# A nanobody against a Mesorhizobium DUF982 protein

The nanobody covers a stretch of exposed strand on a DUF982 domain-containing protein from Mesorhizobium, along with nearby loops and one face of a helix. The strand offers backbone hydrogen bonds, a tyrosine and an arginine, while the helix presents several glutamates and a lysine.

Target sequence: MHWFNPPVSVKTDRPGRTYGVNHVEGAAEEFMKWPNRGPKWKIQACVDAFEDRVTPQDVRAAFEAAAEEEGML

Starting nanobody: EVQLLESGGGEVQPGGSLRLSCAASGFTVSSYGMSWYRQAPGKQREWVSHINVGGNTYYAESVKGRFTISRDNAKNTLYLQMSSLRAEDTAVYYCAREEDFVYKLLFVWGQGTLVTVKP

Structure prediction before any mutation:
Amino acid sequence: MHWFNPPVSVKTDRPGRTYGVNHVEGAAEEFMKWPNRGPKWKIQACVDAFEDRVTPQDVRAAFEAAAEEEGML
Amino acid sequence: EVQLLESGGGEVQPGGSLRLSCAASGFTVSSYGMSWYRQAPGKQREWVSHINVGGNTYYAESVKGRFTISRDNAKNTLYLQMSSLRAEDTAVYYCAREEDFVYKLLFVWGQGTLVTVKP
């Protein structure tokens, strides 16, 4: 299992509701939804974690940075 | 409509106590995992405590032994009893309902209640 803590909270389309992303799989799902995909958008971090080249916590850091860039935090 | 309304925040001296309340409407608190989070100025929101559907309780290491989460099903209300408060406990405290989905959680948040521990 590729879990990380704490969850990264990302916005939904409803005020007062967020997703708490706490799996590499969940991070990958969210990455693929985002339209802007700026320079911090890094789906490769998820692929690398599935291959045990980086840790789930490394994915968390990359995902949080990308979420901030996308305006999702 | 699902809503959470926190209350009970205020100013308190170090070593003091407060009880926070979270009144729920639109759902039954005992049917969901419920949590308390807090956010200090300039910091990320952090987990404080959780009570699962079965009534098991969990605490962040920084609050263990000082805070107690509970619920009153008749009043449909979640509580956080805080004791031995410290300056670092100063934050806006949020009540949250948690729903598990595959690979992620869905949170429903309250508006927050401010706790200030004055030196």
């Amino acid at each position: 299992m590729h879990w990380f803590n704490p969850p990264v909270s990302v916005k939904t389309d409803r005020p007062g509701r967020t997703y708490g992303v706490n799996h590499v799989e969940g991070a990958a799902e969210e990455f693929m939804k985002w339209p802007n995909r700026g320079p911090k958008w890094k789906i490769q971090a998820c692929v690398d974690a599935f291959e045990d080249r980086v840790t789930p916590q490394d994915v968390r850091a990359a995902f949080e940075a990308a979420a901030e860039e996308e305006g999702m935090l | 409509e699902v809503q959470l309304l926190e209350s009970g925040g205020g100013e308190v001296q170090p070593g003091g106590s407060l009880r926070l309340s979270c009144a729920a409407s639109g759902f039954t608190v005992s049917s969901y995992g419920m949590s308390w989070y807090r956010q200090a100025p300039g910091k990320q929101r952090e987990w404080v405590s959780h009570i699962n559907v079965g009534g098991n309780t969990y605490y962040a290491e920084s609050v263990k032994g000082r805070f107690t989460i509970s619920r009153d099903n008749a009043k449909n209300t979640l509580y956080l009893q805080m004791s031995s408060l410290r300056a670092e406990d100063t934050a806006v405290y949020y009540c949250a309902r948690e729903e598990d989905f595959v690979y992620k959680l869905l949170f429903v948040w309250g508006q927050g209640t401010l706790v200030t521990v004055k030196p």

Residues are numbered sequentially along each chain, with no antibody numbering scheme. In the starting design, the binder's CDR3 loop and the adjoining framework run alongside the target strand, with binder L105, F107 and W109 making backbone hydrogen bonds to target G20, T18 and G16, respectively. Binding has not been measured, and all structures and effects described here are computed by a structure prediction model.

Each variant is built on and compared with the working design, the best up to that point.

## 1. Y103L

Replacing binder Y103 with leucine is predicted to diminish binding sharply. The tyrosine rests against target H23 and E25, where a loop leads into the helix, and with leucine the model finds no reliable placement for the nanobody. A purely aliphatic side chain may be a poor match for this polar patch. The starting sequence remains the working design.

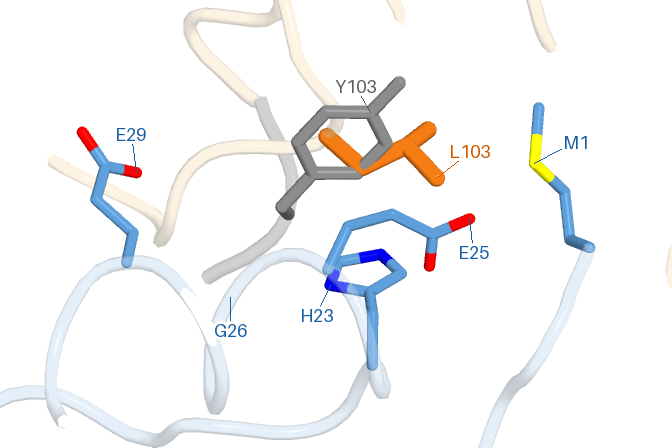
Y103L beside target H23, E25 and E29, with the old side chain in gray, the new one in orange and target residues in blue. Each close-up shows one of several predicted models, with close polar atoms joined by dashes; the description keeps to bonds found in a majority of the models.

## 2. L105Q

The L105Q variant is less likely to bind, by the model. Binder L105 lies over target G20 and pairs with its backbone, whereas the glutamine variant has no dependable docking. Glycine leaves the strand surface exposed, and a nonpolar side chain probably covers it better than an amide. Leucine stays.

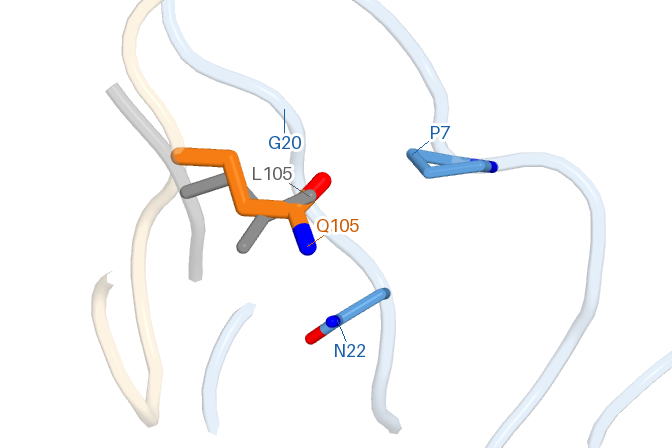
L105Q with target P7, G20 and N22.

## 3. L106H

With L106H, predicted binding diminishes. The binder's leucine sits against the ring of target Y19, but the histidine's contacts cannot be assigned with confidence. A more polar side chain plausibly weakens this hydrophobic contact, and the replacement is dropped.

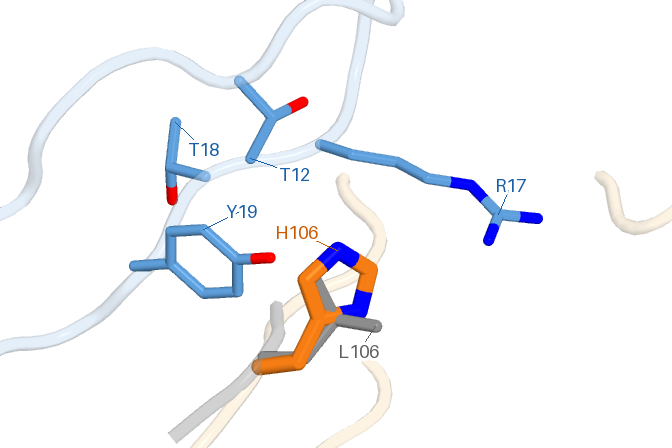
L106H laid onto the working design's pose, near target T12, R17, T18 and Y19.

## 4. F107H

F107H makes the nanobody far less likely to bind, by the model. Binder F107 pairs with the backbone of target T18 and covers G20. Histidine could form the same backbone bond, yet no clear binding arrangement emerges, which suggests that the larger, nonpolar ring matters. Phenylalanine is retained.

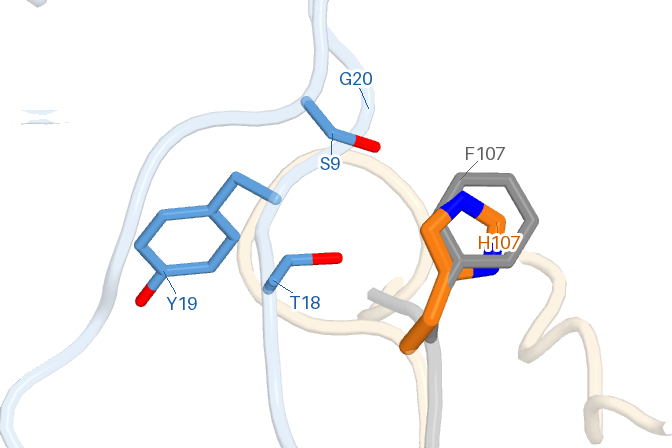
F107H superimposed on the working design's pose, with target S9, T18, Y19 and G20.

## 5. F101N and Y103K

Together, F101N and Y103K are predicted to diminish binding greatly. They remove the binder rings that meet target Y19 (from position 101) and target H23 and E25 (from position 103), and the resulting complex is uncertain. Any attraction between lysine and the helix glutamates appears insufficient to compensate. The effects cannot be separated here, and neither replacement is kept.

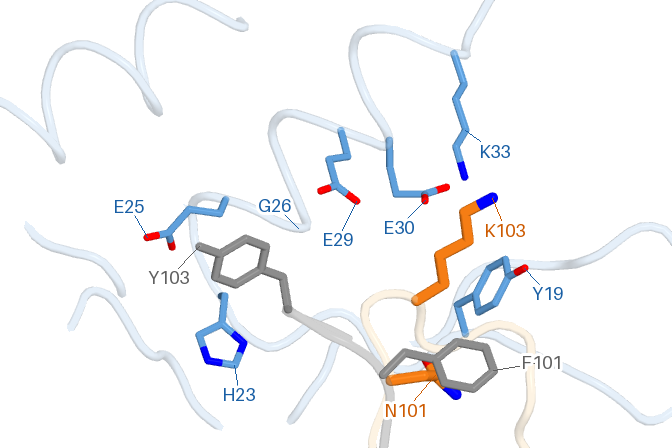
F101N and Y103K laid onto the working design's pose, with target Y19, H23, E25 and E29.

## 6. Y103Q

A large drop in predicted binding follows Y103Q. The binder loses the tyrosine that meets target H23 and E25, and the model cannot say reliably where the glutamine goes. Polarity alone seems no substitute for the ring's broad surface, so the working design stands.

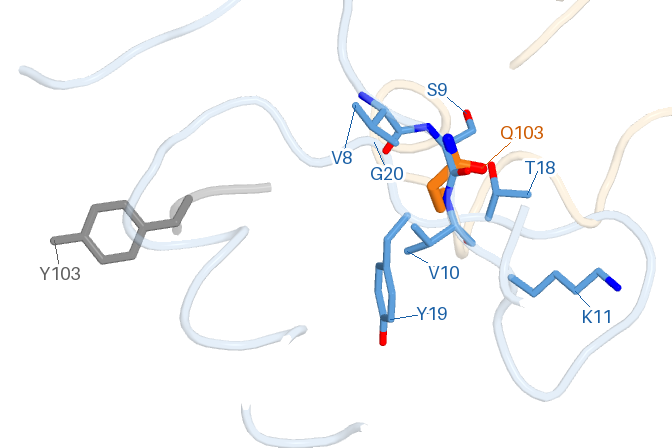
Y103Q overlaid on the working design's pose, with target V8 to K11 and T18 to G20.

## 7. V102G and L105I

The combination of V102G and L105I is predicted to boost binding. Binder V102 has no consistent target contact, and the glycine only grazes target H23. Binder I105 keeps the backbone bond to target G20, although it lacks leucine's close packing there. Elsewhere, binder V2 gains a backbone hydrogen bond to target R17, and binder K104 comes to rest against target V21.

Glycine may let the loop turn more easily, and β-branched isoleucine may favor a strand conformation, but neither is tested alone. Both enter the working design.

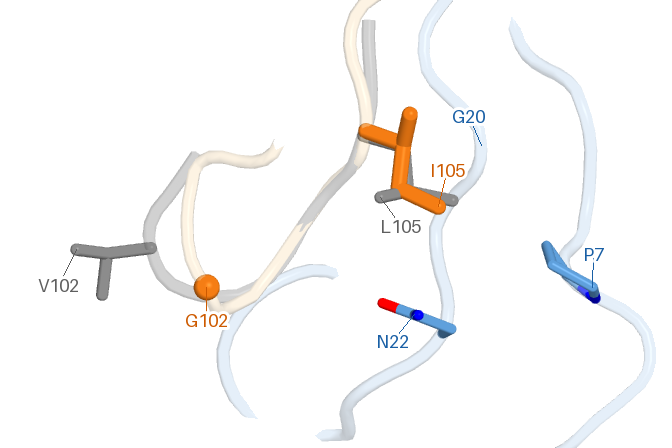
V102G and L105I with target P7, G20 and N22.

## 8. I105T and L106F

A variant carrying I105T and L106F is much less likely to bind, by the model. Binder I105 pairs with target G20 and binder L106 lies against target Y19, but the variant's placement is unresolved. Threonine keeps the β-branch while adding a hydroxyl, and phenylalanine adds rigid bulk. Either could disturb the fit along the strand, and both are set aside.

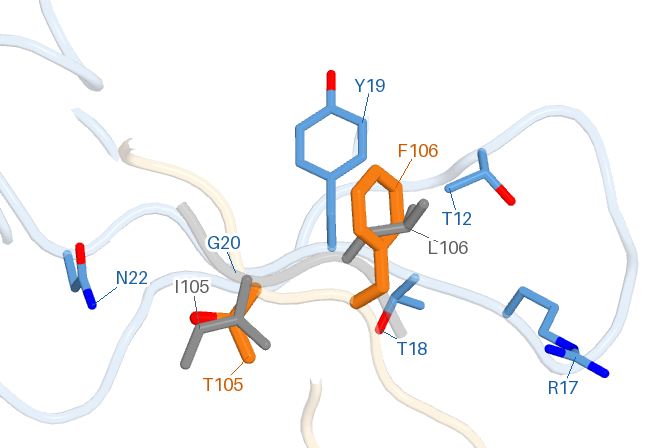
I105T and L106F beside target R17, Y19, G20 and N22.

## 9. F107R

Predicted binding diminishes steeply with F107R. The binder phenylalanine's contacts with target T18 and G20 give way to an ill-defined interface. Arginine is flexible and charged and, like histidine, probably makes a poor cover for this flat piece of strand. F107 stays.

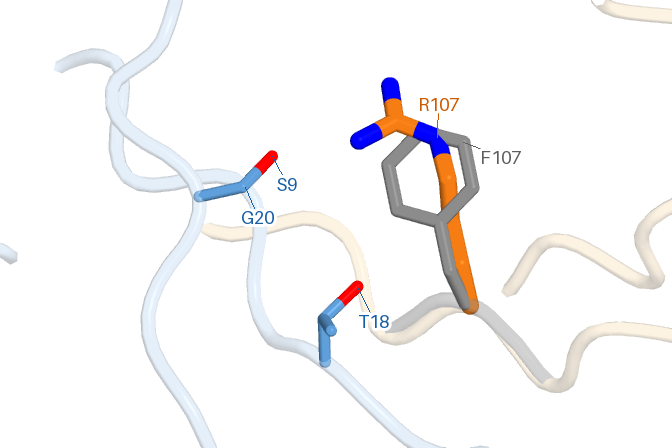
F107R near target S9, T18 and G20.

## 10. Y103T

Y103T leaves the nanobody less likely to bind, by the model. The binder's threonine still touches target E25 and adds a hydrogen bond to target E29, but the contact with target H23 disappears. The new bond may partly offset the missing ring, though not enough to displace tyrosine from the working design.

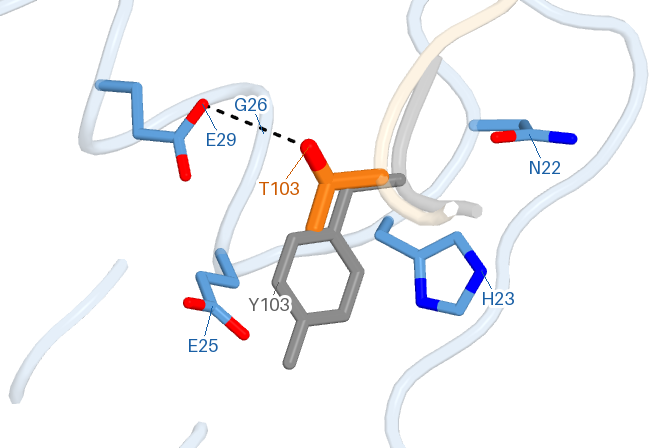
Y103T with target H23, E25 and E29.

## 11. K104Y and I105T

Pairing K104Y with I105T is predicted to diminish binding severely. Binder K104 nestles among target Y19, V21, G26 and E30 and forms salt bridges with E29 and E30. Tyrosine cannot supply that charge, and the variant finds no convincing fit. Lost salt bridges are a plausible cause, but threonine beside target G20 may also contribute. Neither replacement is carried forward.

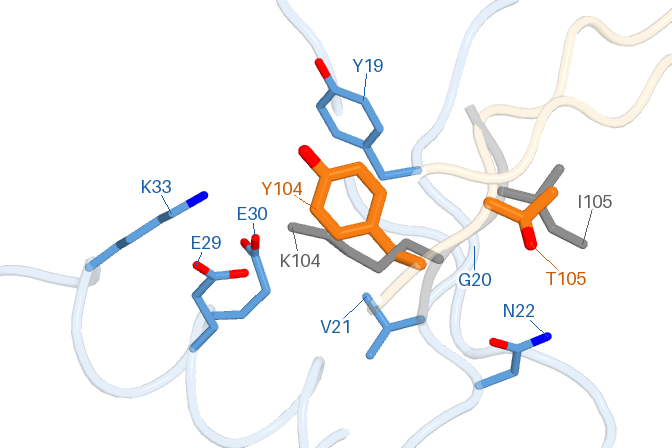
K104Y and I105T among target Y19, G20, V21, E29 and E30.

## 12. K104Y and F107R

By the model, K104Y with F107R is far less likely to bind. The binder gives up both its charge pairing with target E29 and E30 and its ring over target G20, and no trustworthy contacts take their place. F107R is very costly alone, so this result says little about K104Y itself. The working design is unchanged.

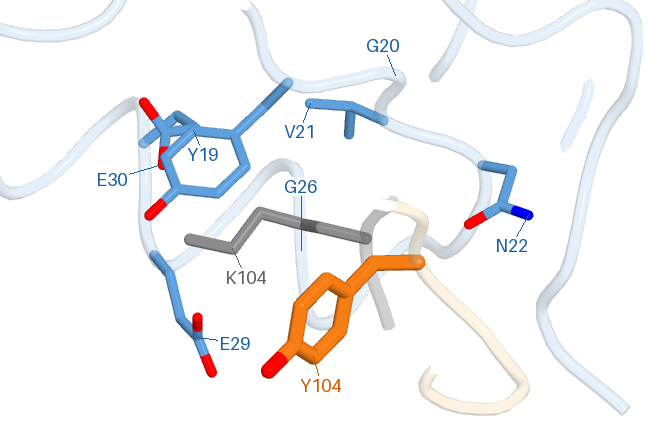
K104Y laid onto the working design's pose, with target Y19, V21, E29 and E30.

## 13. K104E

The charge reversal K104E is predicted to diminish binding drastically. The variant cannot be placed with confidence, but in the existing arrangement the binder's glutamate would face target E29 and E30, turning attraction into repulsion. Target K33 is also close and could favor an acid, yet the glutamates appear to dominate. Lysine is kept.

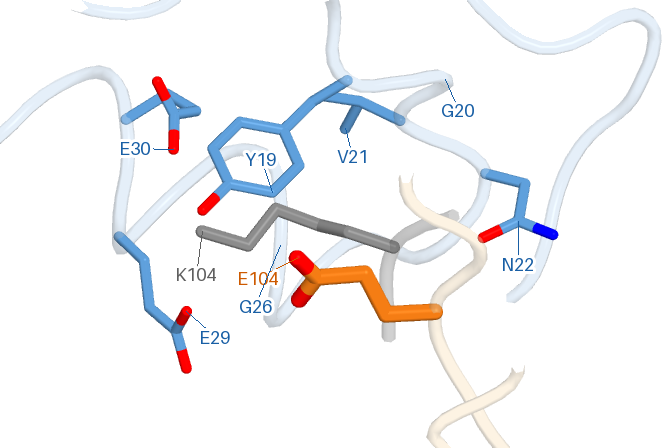
K104E superimposed on the working design's pose, with target Y19, V21, G26, E29 and E30.

## 14. Y103R

With Y103R, the model makes binding much less likely. Tyrosine's contacts with target H23 and E25 have no reliable counterpart in the variant. Although arginine might seem suited to an acidic helix, binder position 103 appears to depend more on shape than on charge. Tyrosine remains.

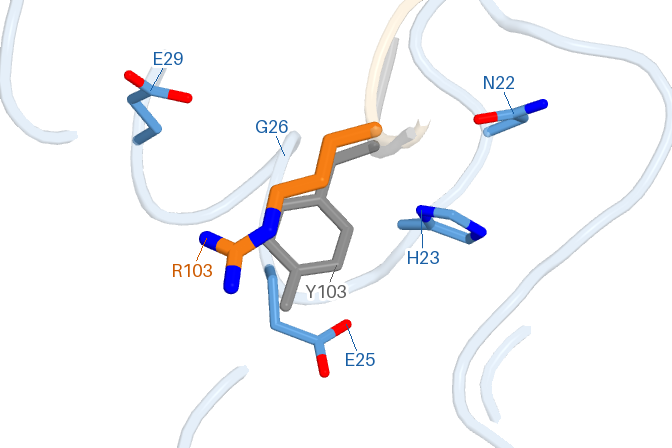
Y103R near target N22, H23, E25 and E29.

## 15. F107H

F107H, now in a design containing G102 and I105, is again predicted to diminish binding sharply. The binder's seating over target T18 and G20 becomes uncertain, as before. The apparent preference for a nonpolar ring holds in both versions of the loop, and F107 is retained.

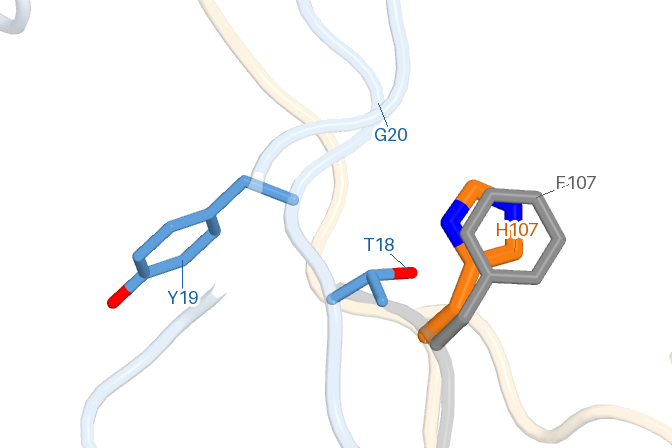
F107H beside target T18, Y19 and G20.

## 16. F101V

The F101V variant is more likely to bind, by the model. Binder F101 touches target Y19 in the starting design but has no persistent contact in the working design, and valine restores the contact with Y19. A compact hydrophobic side chain may fit better in the loop as altered in variant 7. V101 joins the working design.

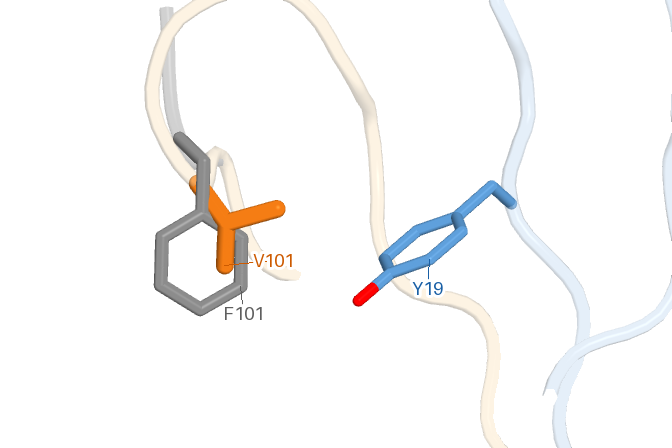
F101V with target Y19.

## 17. L106Y and V108D

L106Y and V108D together are predicted to diminish binding greatly. Binder Y106 keeps leucine's contacts with target R17 and Y19 and also reaches T12. Binder D108 stays against target R17 and adds a salt bridge to it.

The nanobody shifts, however. Its E99 also forms a salt bridge with target R17, while its R97 brings a like charge close to that arginine. Binder V101 leaves target Y19, and binder Y103 trades target H23 and E25 for M1. These losses probably outweigh the local gains, though the shift cannot be assigned to either replacement. Both are rejected.

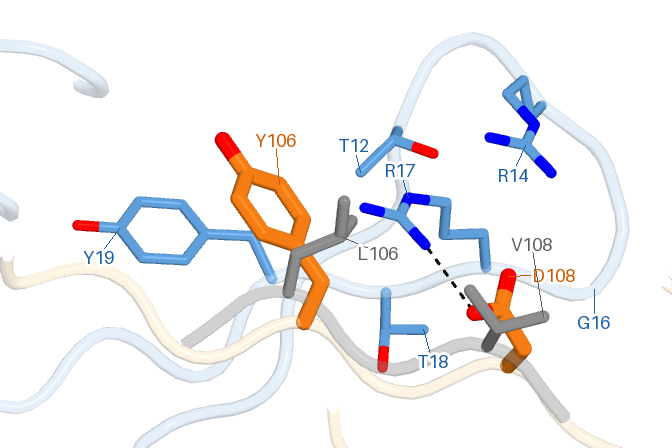
L106Y and V108D with target T12, R14, R17 and Y19.

## The resulting design and the target's preferences

The best design overall is variant 16, which carries F101V, V102G and L105I. It is far more likely to bind than the starting design, by the model, and its interface is predicted with moderate confidence.

Final nanobody: EVQLLESGGGEVQPGGSLRLSCAASGFTVSSYGMSWYRQAPGKQREWVSHINVGGNTYYAESVKGRFTISRDNAKNTLYLQMSSLRAEDTAVYYCAREEDVGYKILFVWGQGTLVTVKP

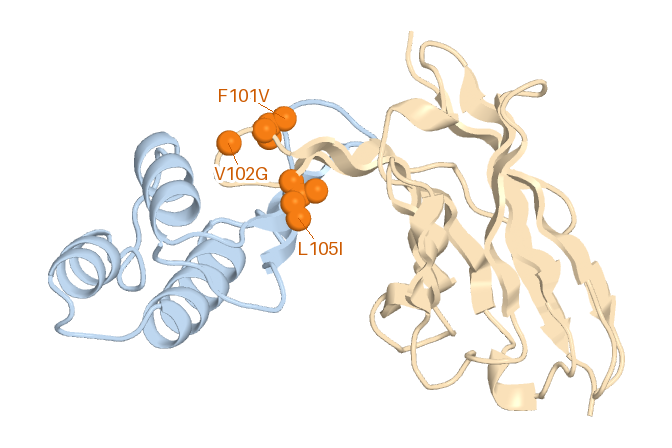
The whole final complex, with the target in pale blue, the binder in pale orange and side chains that differ from the start as orange spheres.

The predictions favor a binder that pairs with target G20, T18 and G16 through the backbone of positions 105, 107 and 109. Along this stretch they favor nonpolar side chains: isoleucine at 105, leucine at 106 against target R17 and Y19, and phenylalanine at 107 over target G20. Binder V108 and W109 also contribute contacts, though neither is varied alone.

Toward the helix, the preferred binder residues are lysine at 104, facing target E29 and E30, and tyrosine at 103, spanning target H23 and E25. A compact valine suits position 101, and glycine at 102 is favored in combination with I105.

The predictions argue against an acid at 104, polar replacements at 105 to 107, and giving up the ring at 103, even for a positive charge. Larger rings at 106 fare poorly too, although they appear only alongside other replacements. An added hydrogen bond or salt bridge is not expected to help if it costs the contacts made by Y103.